# Side-chain changes in a minibinder against a PilZ domain-containing protein

The starting design, an 88-residue minibinder, laid its four strands against the strands of a PilZ domain-containing protein, with its C-terminal tail running along the target's loops.

Target: MSEEKNNVENELVLDSTISTVILHIFKPSGEELNLSNKLDIEIQSITKHGIEFRTFFCLKKKMSFCFELVLNDEYKIVLVAEIADIIEEQDDYIYKCRYLHLSSMEESRINEYLGRHMVRKEG

Starting binder: PSEKVKELLASLRDRIKSEDFESEEDFEDLIEDIAKDAGIKFKSVQDGQLLFIAAFDGYLIIVKVDENGEASIGTKPLSKEDYEDDLN

Computed backbone of the complex, before any changes:
């Protein structure tokens, strides 16, 4: 089982969170929830496999959602992810999420973004 | 996946490959036609993005077209475990 490697690792832990929005969210059954407002979230970290975000809202594992990700000042993509894990904190929640079905182009853009921004923001 | 899901995926794959699209509207019309034949509704996630999502027969179906015009189709099995689901 140790062959699952050191893959944890291309994580961009954000110095300041990225505020963005969940555009649509679906119950684990696939039924879409009608949000009266789009759900604002604070992205805490980005990896090539998913994101972590913080919000007040109590969500559940296996919900799927669409969210905006700005990869530079000019370029915005919309990705689909599912909630894989939940960390309950004092006043809110951190959700660990896995991307669903990245295209090859999206995968490349995320990897490029991570390479540009990891750790070098301090230098 | 069910035969209905397999038929939908085949239709998406065949139609997307065989047709030339000049605009996002043409692609949206195609997706809507395929959805009507299958008795479902794809949701267009955002204007200016060719990303469509539908829940159908136990699967979430995701259709994307990238900036190069390449389409891809993903699926995720859905769970029956949202009976106690309260979005607070």
């Amino acid at each position: 089982m140790s062959e699952e490697k050191n893959n944890v690792e291309n994580e961009l832990v954000l110095d300041s969170t990225i505020s963005t929005v969940i555009l649509h969210i679906f119950k684990p059954s696939g039924e879409e929830l009608n949000l009266s407002n789009k759900l604002d979230i604070e992205i805490q970290s980005i990896t090539k496999h998913g994101i972590e975000f913080r919000t007040f809202f109590c969500l559940k594992k296996k919900m799927s959602f669409c969210f905006e990700l700005v990869l530079n000042d000019e370029y915005k993509i919309v990705l689909v992810a599912e909630i894989a894990d939940i960390i309950e904190e004092q006043d809110d929640y951190i959700y660990k999420c896995r991307y669903l079905h990245l295209s090859s182009m999206e995968e490349s853009r995320i990897n490029e973004y991570l390479g540009r921004h990891m750790v070098r923001k301090e230098g | 996946p069910s035969e209905k899901v397999k038929e939908l995926l085949a239709s998406l794959r065949d139609r997307i490959k065989s047709e030339d699209f000049e605009s996002e509207e043409d692609f949206e019309d195609l997706i809507e036609d395929i959805a009507k034949d299958a008795g479902i509704k794809f949701k267009s996630v955002q204007d200016g993005q060719l990303l469509f999502i539908a829940a159908f027969d136990g699967y979430l179906i995701i259709v994307k077209v990238d900036e190069n015009g390449e389409a891809s189709i993903g699926t995720k099995p859905l769970s029956k475990e949202d009976y106690e689901d309260d979005l607070n």

At the centre, binder Leu51, Ile53 and Ile62 covered a hydrophobic patch formed by target Phe26, Val78, Val80 and Leu100. Around it, binder Lys43, Lys64 and Lys76 paired with target Glu32, Glu106 and Glu82, respectively. All structures and outcomes here were computed, and nothing was measured at the bench. Each variant was built on the baseline, the best design up to that point.

## L51G/K76W

In the computational screen, L51G/K76W was predicted to weaken binding greatly. Binder Leu51 had rested on target Val78 and Val80, while binder Lys76 had hydrogen-bonded to target Ser64 and the Lys62 backbone besides making its salt bridge. The variant could not be placed reliably, and either loss could have been responsible.

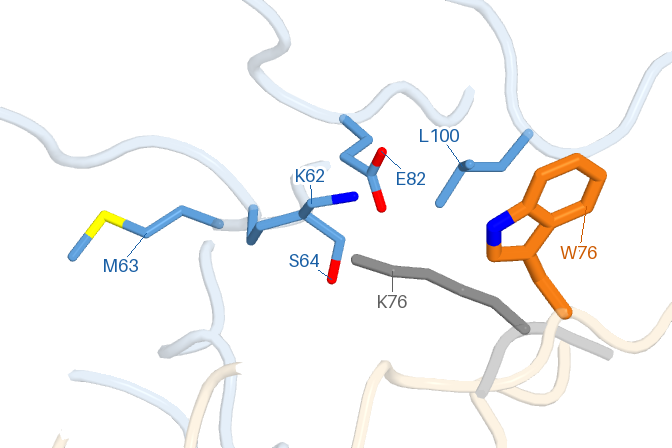
K76W beside target Lys62, Ser64, Glu82 and Leu100, with the old side chain gray, the new one orange and target residues blue. Dashes in these pictures mark polar contacts in a single prediction; a bond that most other predictions lack is treated as absent in the text.

## K76L/D85Y

For predicted binding, K76L/D85Y was detrimental. Binder Leu76 still touched target Glu82 and Leu100 but could make none of lysine's polar bonds. Binder Tyr85 gave up a salt bridge to target Lys60 for wider packing that included target Pro28, Leu33 and Met63. The added surface apparently did not repay the lost polar interactions.

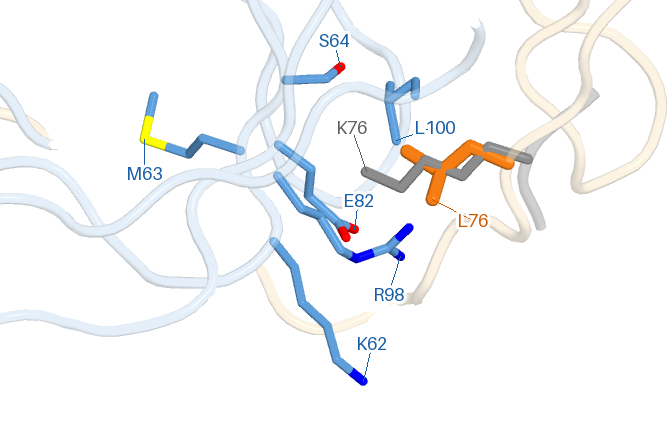
K76L with target Lys62, Ser64, Glu82 and Leu100.

## L87Y

Carrying L87Y, the binder was expected to bind about as well as the baseline, which stayed in place. Leucine had lain against target Leu33 and Leu59, whereas tyrosine found no lasting partner, suggesting that this end of the tail contributed little.

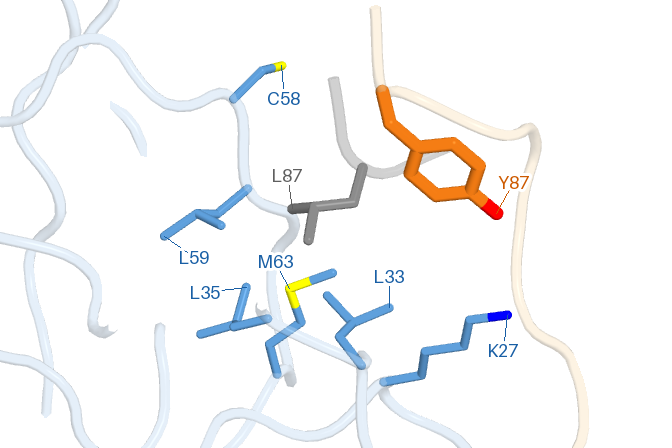
L87Y near target Leu33, Leu35 and Leu59.

## I53V/L78F

I53V/L78F was predicted to weaken binding. Binder Ile53 had reached target Phe26 and Val80, but the shorter valine met only target Cys66. Binder Phe78 kept leucine's contacts with target Ser29 and Gly30 and added Pro28. Poorer central packing is a plausible cause, although the two changes were never separated.

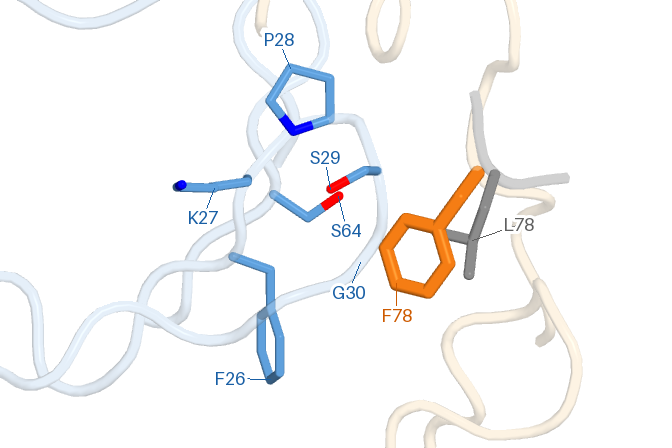
L78F beside target Pro28, Ser29 and Gly30.

## L60Y/I73S

For modelled binding, L60Y/I73S was severely detrimental. Binder Leu60 had only grazed target Ser64 and Leu100, as binder Ile73 had target His101, and the variant yielded no trustworthy complex. Such faint contacts do not explain the result.

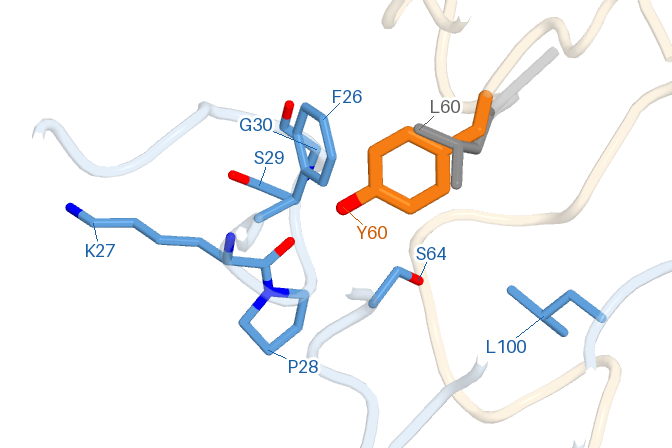
L60Y, with the variant laid onto the earlier design's pose, near target Phe26, Ser64 and Leu100.

## Q49E

With Q49E, predicted affinity was about the same, and the baseline was retained. Glutamine had leaned on target Val78. Glutamate formed a salt bridge with target Arg109 but also approached target Glu106, so attraction and repulsion may have cancelled. Meanwhile, binder Val45 exchanged target His24 and Cys66 for Val78.

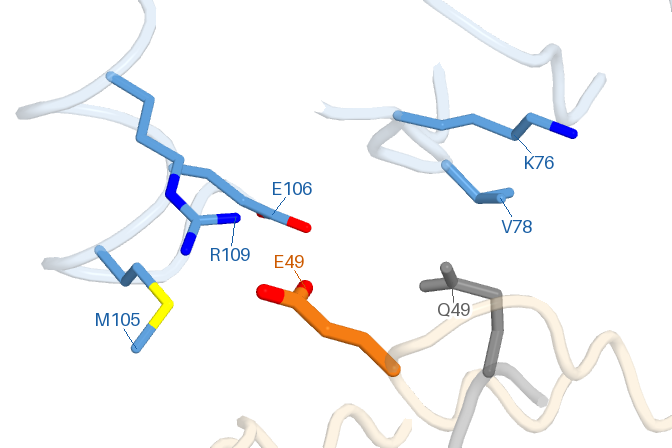
Q49E among target Val78, Glu106 and Arg109.

## D85R

The screen predicted weaker binding for D85R. Aspartate had paired with target Lys60, while arginine made no persistent contact, and binder Val45 also lost its hold on target His24. Reversing a charge that had complemented a target lysine probably accounts for some of the cost.

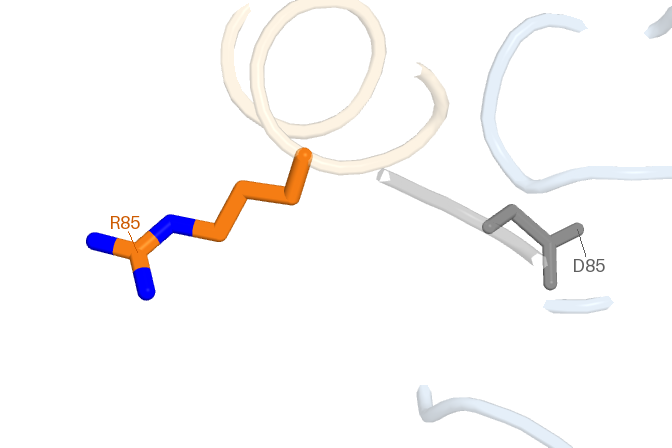
D85R, with the old binder laid onto the new pose and no target residue close enough to draw.

## K43T/Q49E

For predicted binding, K43T/Q49E was beneficial, and it became the baseline. Binder Thr43 replaced lysine's salt bridge to target Glu32 with a hydrogen bond, stayed against target His24 and gained Phe26. Binder Glu49 left target Val78 and sat near Glu106, while binder Asp47 picked up a salt bridge to target Lys76, close to the like charge of target Glu68.

Since Q49E alone had been neutral, threonine was the likelier source of the gain, though the two may have cooperated. Its short, branched side chain suits a strand and offers both a hydroxyl and a small nonpolar face.

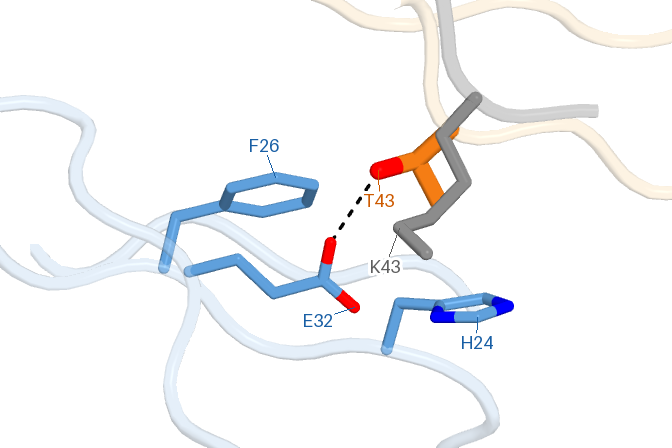
K43T against target His24, Phe26 and Glu32.

## S79K/D82S

Carrying S79K/D82S, the binder was expected to bind more weakly than the new baseline. Binder Ser79 had shared a backbone hydrogen bond with target Pro28, and binder Asp82 had bonded to both the backbone and side chain of target Ser29. The new lysine merely brushed that loop and the new serine made no stable contact, which probably loosened the tail.

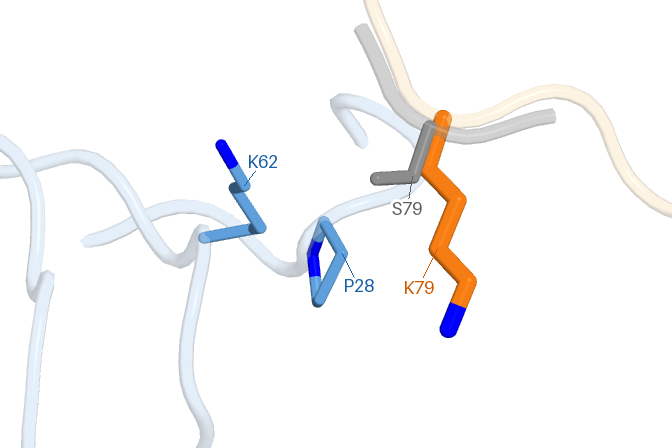
S79K near target Pro28 and Lys62.

## K64T/K76M

K64T/K76M was predicted to weaken binding sharply. Binder Lys64 had linked target Glu106 and the His101 backbone, much as binder Lys76 had linked target Glu82, Ser64 and the Lys62 backbone. No dependable binding geometry emerged, plausibly because two charged anchors were removed at once.

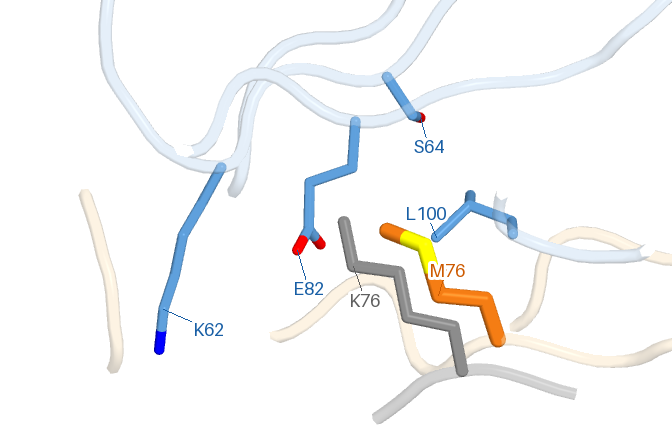
K76M with target Lys62, Ser64, Glu82 and Leu100.

## T43H

For computed binding, T43H was strongly detrimental. Histidine kept the hydrogen bond to target Glu32 and the contact with target Phe26, losing only the packing against target His24. The ring may fit this site poorly, but that modest difference in contacts hardly explains so large a drop.

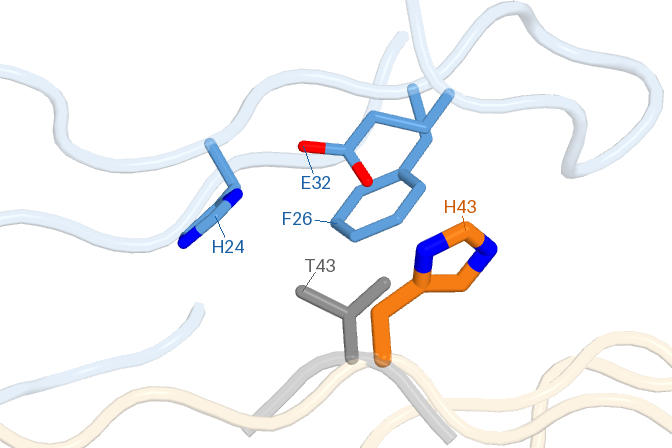
T43H against target His24, Phe26 and Glu32.

## D47H/G74L

With D47H/G74L, the binder was predicted to be weaker than the baseline. Binder His47 traded the salt bridge to target Lys76 for a hydrogen bond to target Glu68, and binder Leu74 pressed on target His101. In the centre, binder Ile53 lost target Val80, and binder Ile62 lost target Leu100 and His101. Bulk from either change may have eased the sheets apart.

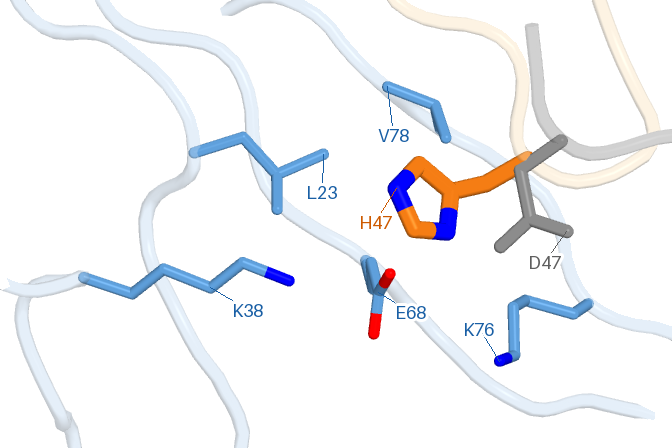
D47H among target Glu68, Lys76 and Val78.

## I73A

In the screen, I73A was predicted to leave binding essentially unchanged and was not kept. Where isoleucine had skimmed target His101, alanine hydrogen-bonded to it through the binder backbone. Elsewhere, binder Glu67 lost its salt bridge to target Arg109. The large side chain seemed dispensable.

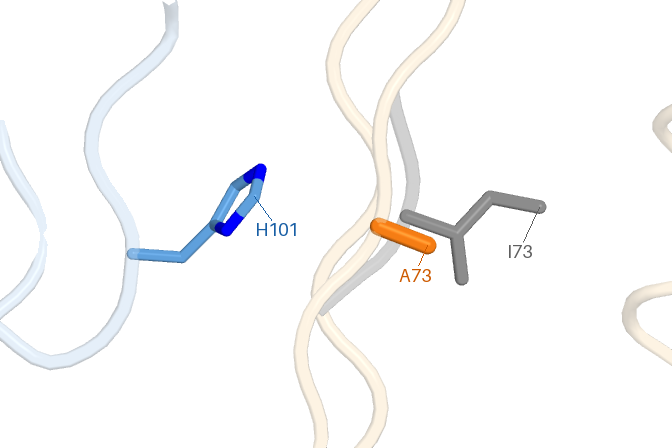
I73A beside target His101.

## A55F/K64S

For predicted binding, A55F/K64S was highly detrimental. Binder Phe55 added target Phe26 to alanine's contact with target Gly30, but binder Ser64 made neither of lysine's bonds to target His101 and Glu106. Binder Thr43 also lost its packing on target His24 and its hydrogen bond to Glu32. The missing lysine, crowding by the new ring, or both could be responsible.

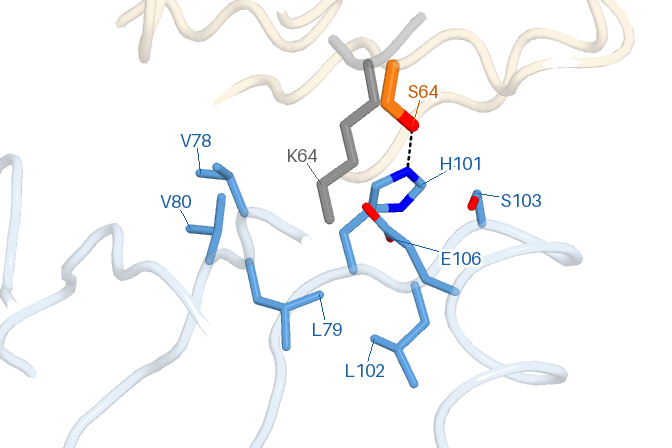
K64S near target His101, Ser103 and Glu106.

## I73D

Carrying I73D, the binder was expected to be little different from the baseline, which again stood. Like alanine, aspartate replaced a glancing contact with a backbone hydrogen bond to target His101. Tolerance of both suggests that this side chain had little role in the interface.

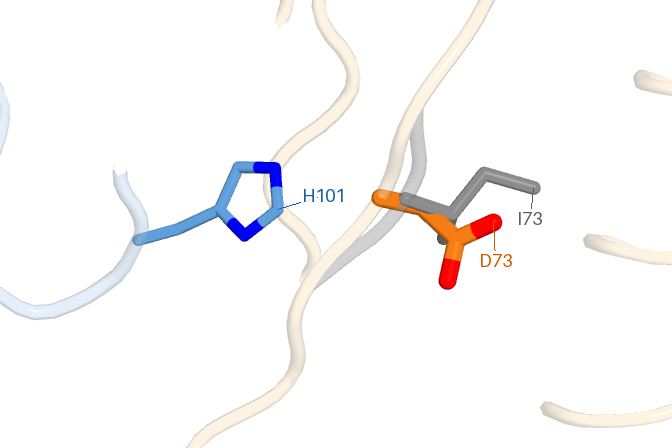
I73D beside target His101.

## E67L

E67L was predicted to leave binding about where it was and was not carried forward. Glutamate had touched target Met105 and paired with target Arg109, whereas leucine scarcely reached Met105. Either that salt bridge was worth little, or a new one between binder Glu81 and target Lys62 compensated.

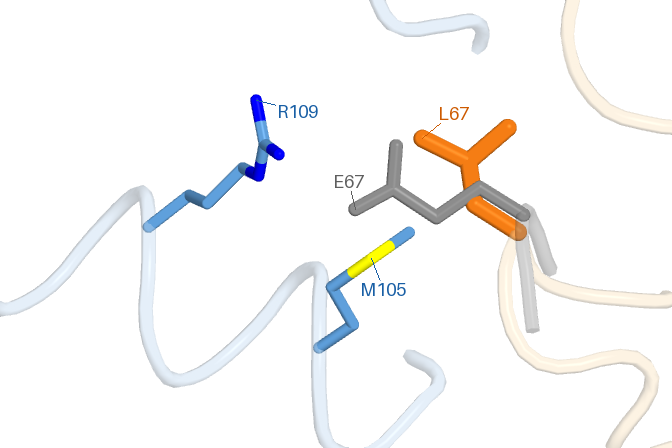
E67L near target Met105 and Arg109.

## D47F

For predicted binding, D47F was beneficial, and it was kept. Aspartate had paired with target Lys76 at the price of sitting near target Glu68. Phenylalanine lay against both and extended to target Val70 and Ile77, and binder Glu49 also gained contact with Ile77. Covering nonpolar surface and relieving repulsion probably outweighed the lost salt bridge.

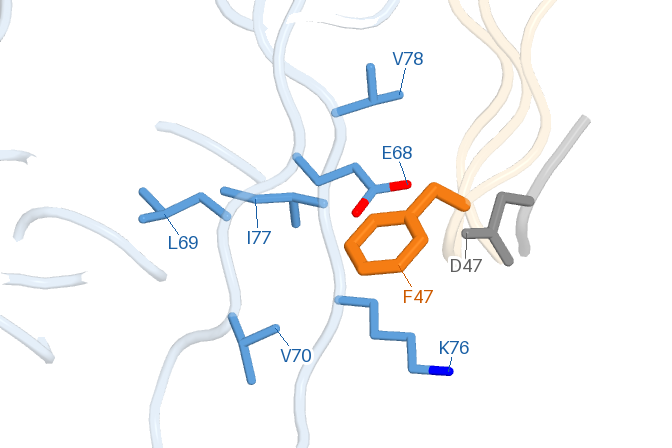
D47F against target Glu68, Val70, Lys76 and Ile77.

## K43T/D47F/Q49E and what the target wants

The best design carried K43T/D47F/Q49E. Its interface was modelled with confidence, and it was predicted to bind far better than the start.

Final binder: PSEKVKELLASLRDRIKSEDFESEEDFEDLIEDIAKDAGIKFTSVQFGELLFIAAFDGYLIIVKVDENGEASIGTKPLSKEDYEDDLN

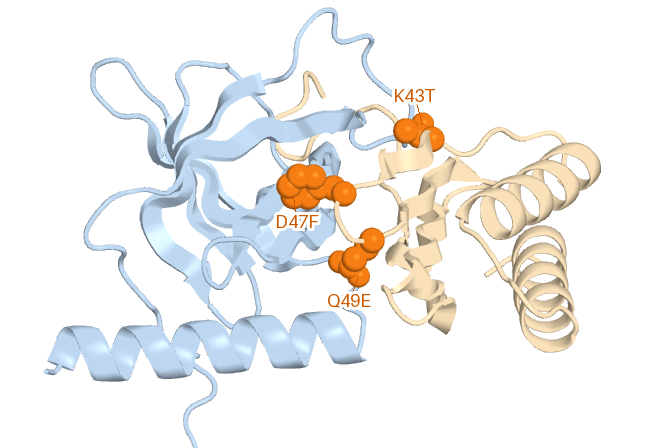
The whole final complex, with the target pale blue, the binder pale orange and the K43T/D47F/Q49E side chains as orange spheres.

The predictions favor a hydrophobic centre, with binder Leu51, Ile53 and Ile62 covering the surface around target Val80, extended by phenylalanine at binder position 47 toward target Val70 and Ile77. At binder position 43, facing target His24 and Glu32, they favor compact, hydrogen-bonding threonine and strongly disfavor histidine.

They also favor keeping binder Lys64 and Lys76, along with Ser79 and Asp82 in the tail, although these were only changed in pairs, and Lys76 and Asp82 no longer made their earlier polar bonds in the final model. Binder positions 49, 67, 73 and 87 tolerated the single changes tried. The things to avoid, on this computed evidence, are shrinking the central side chains, adding bulk that disturbs their packing, removing the lysines' charges, and placing arginine at binder position 85.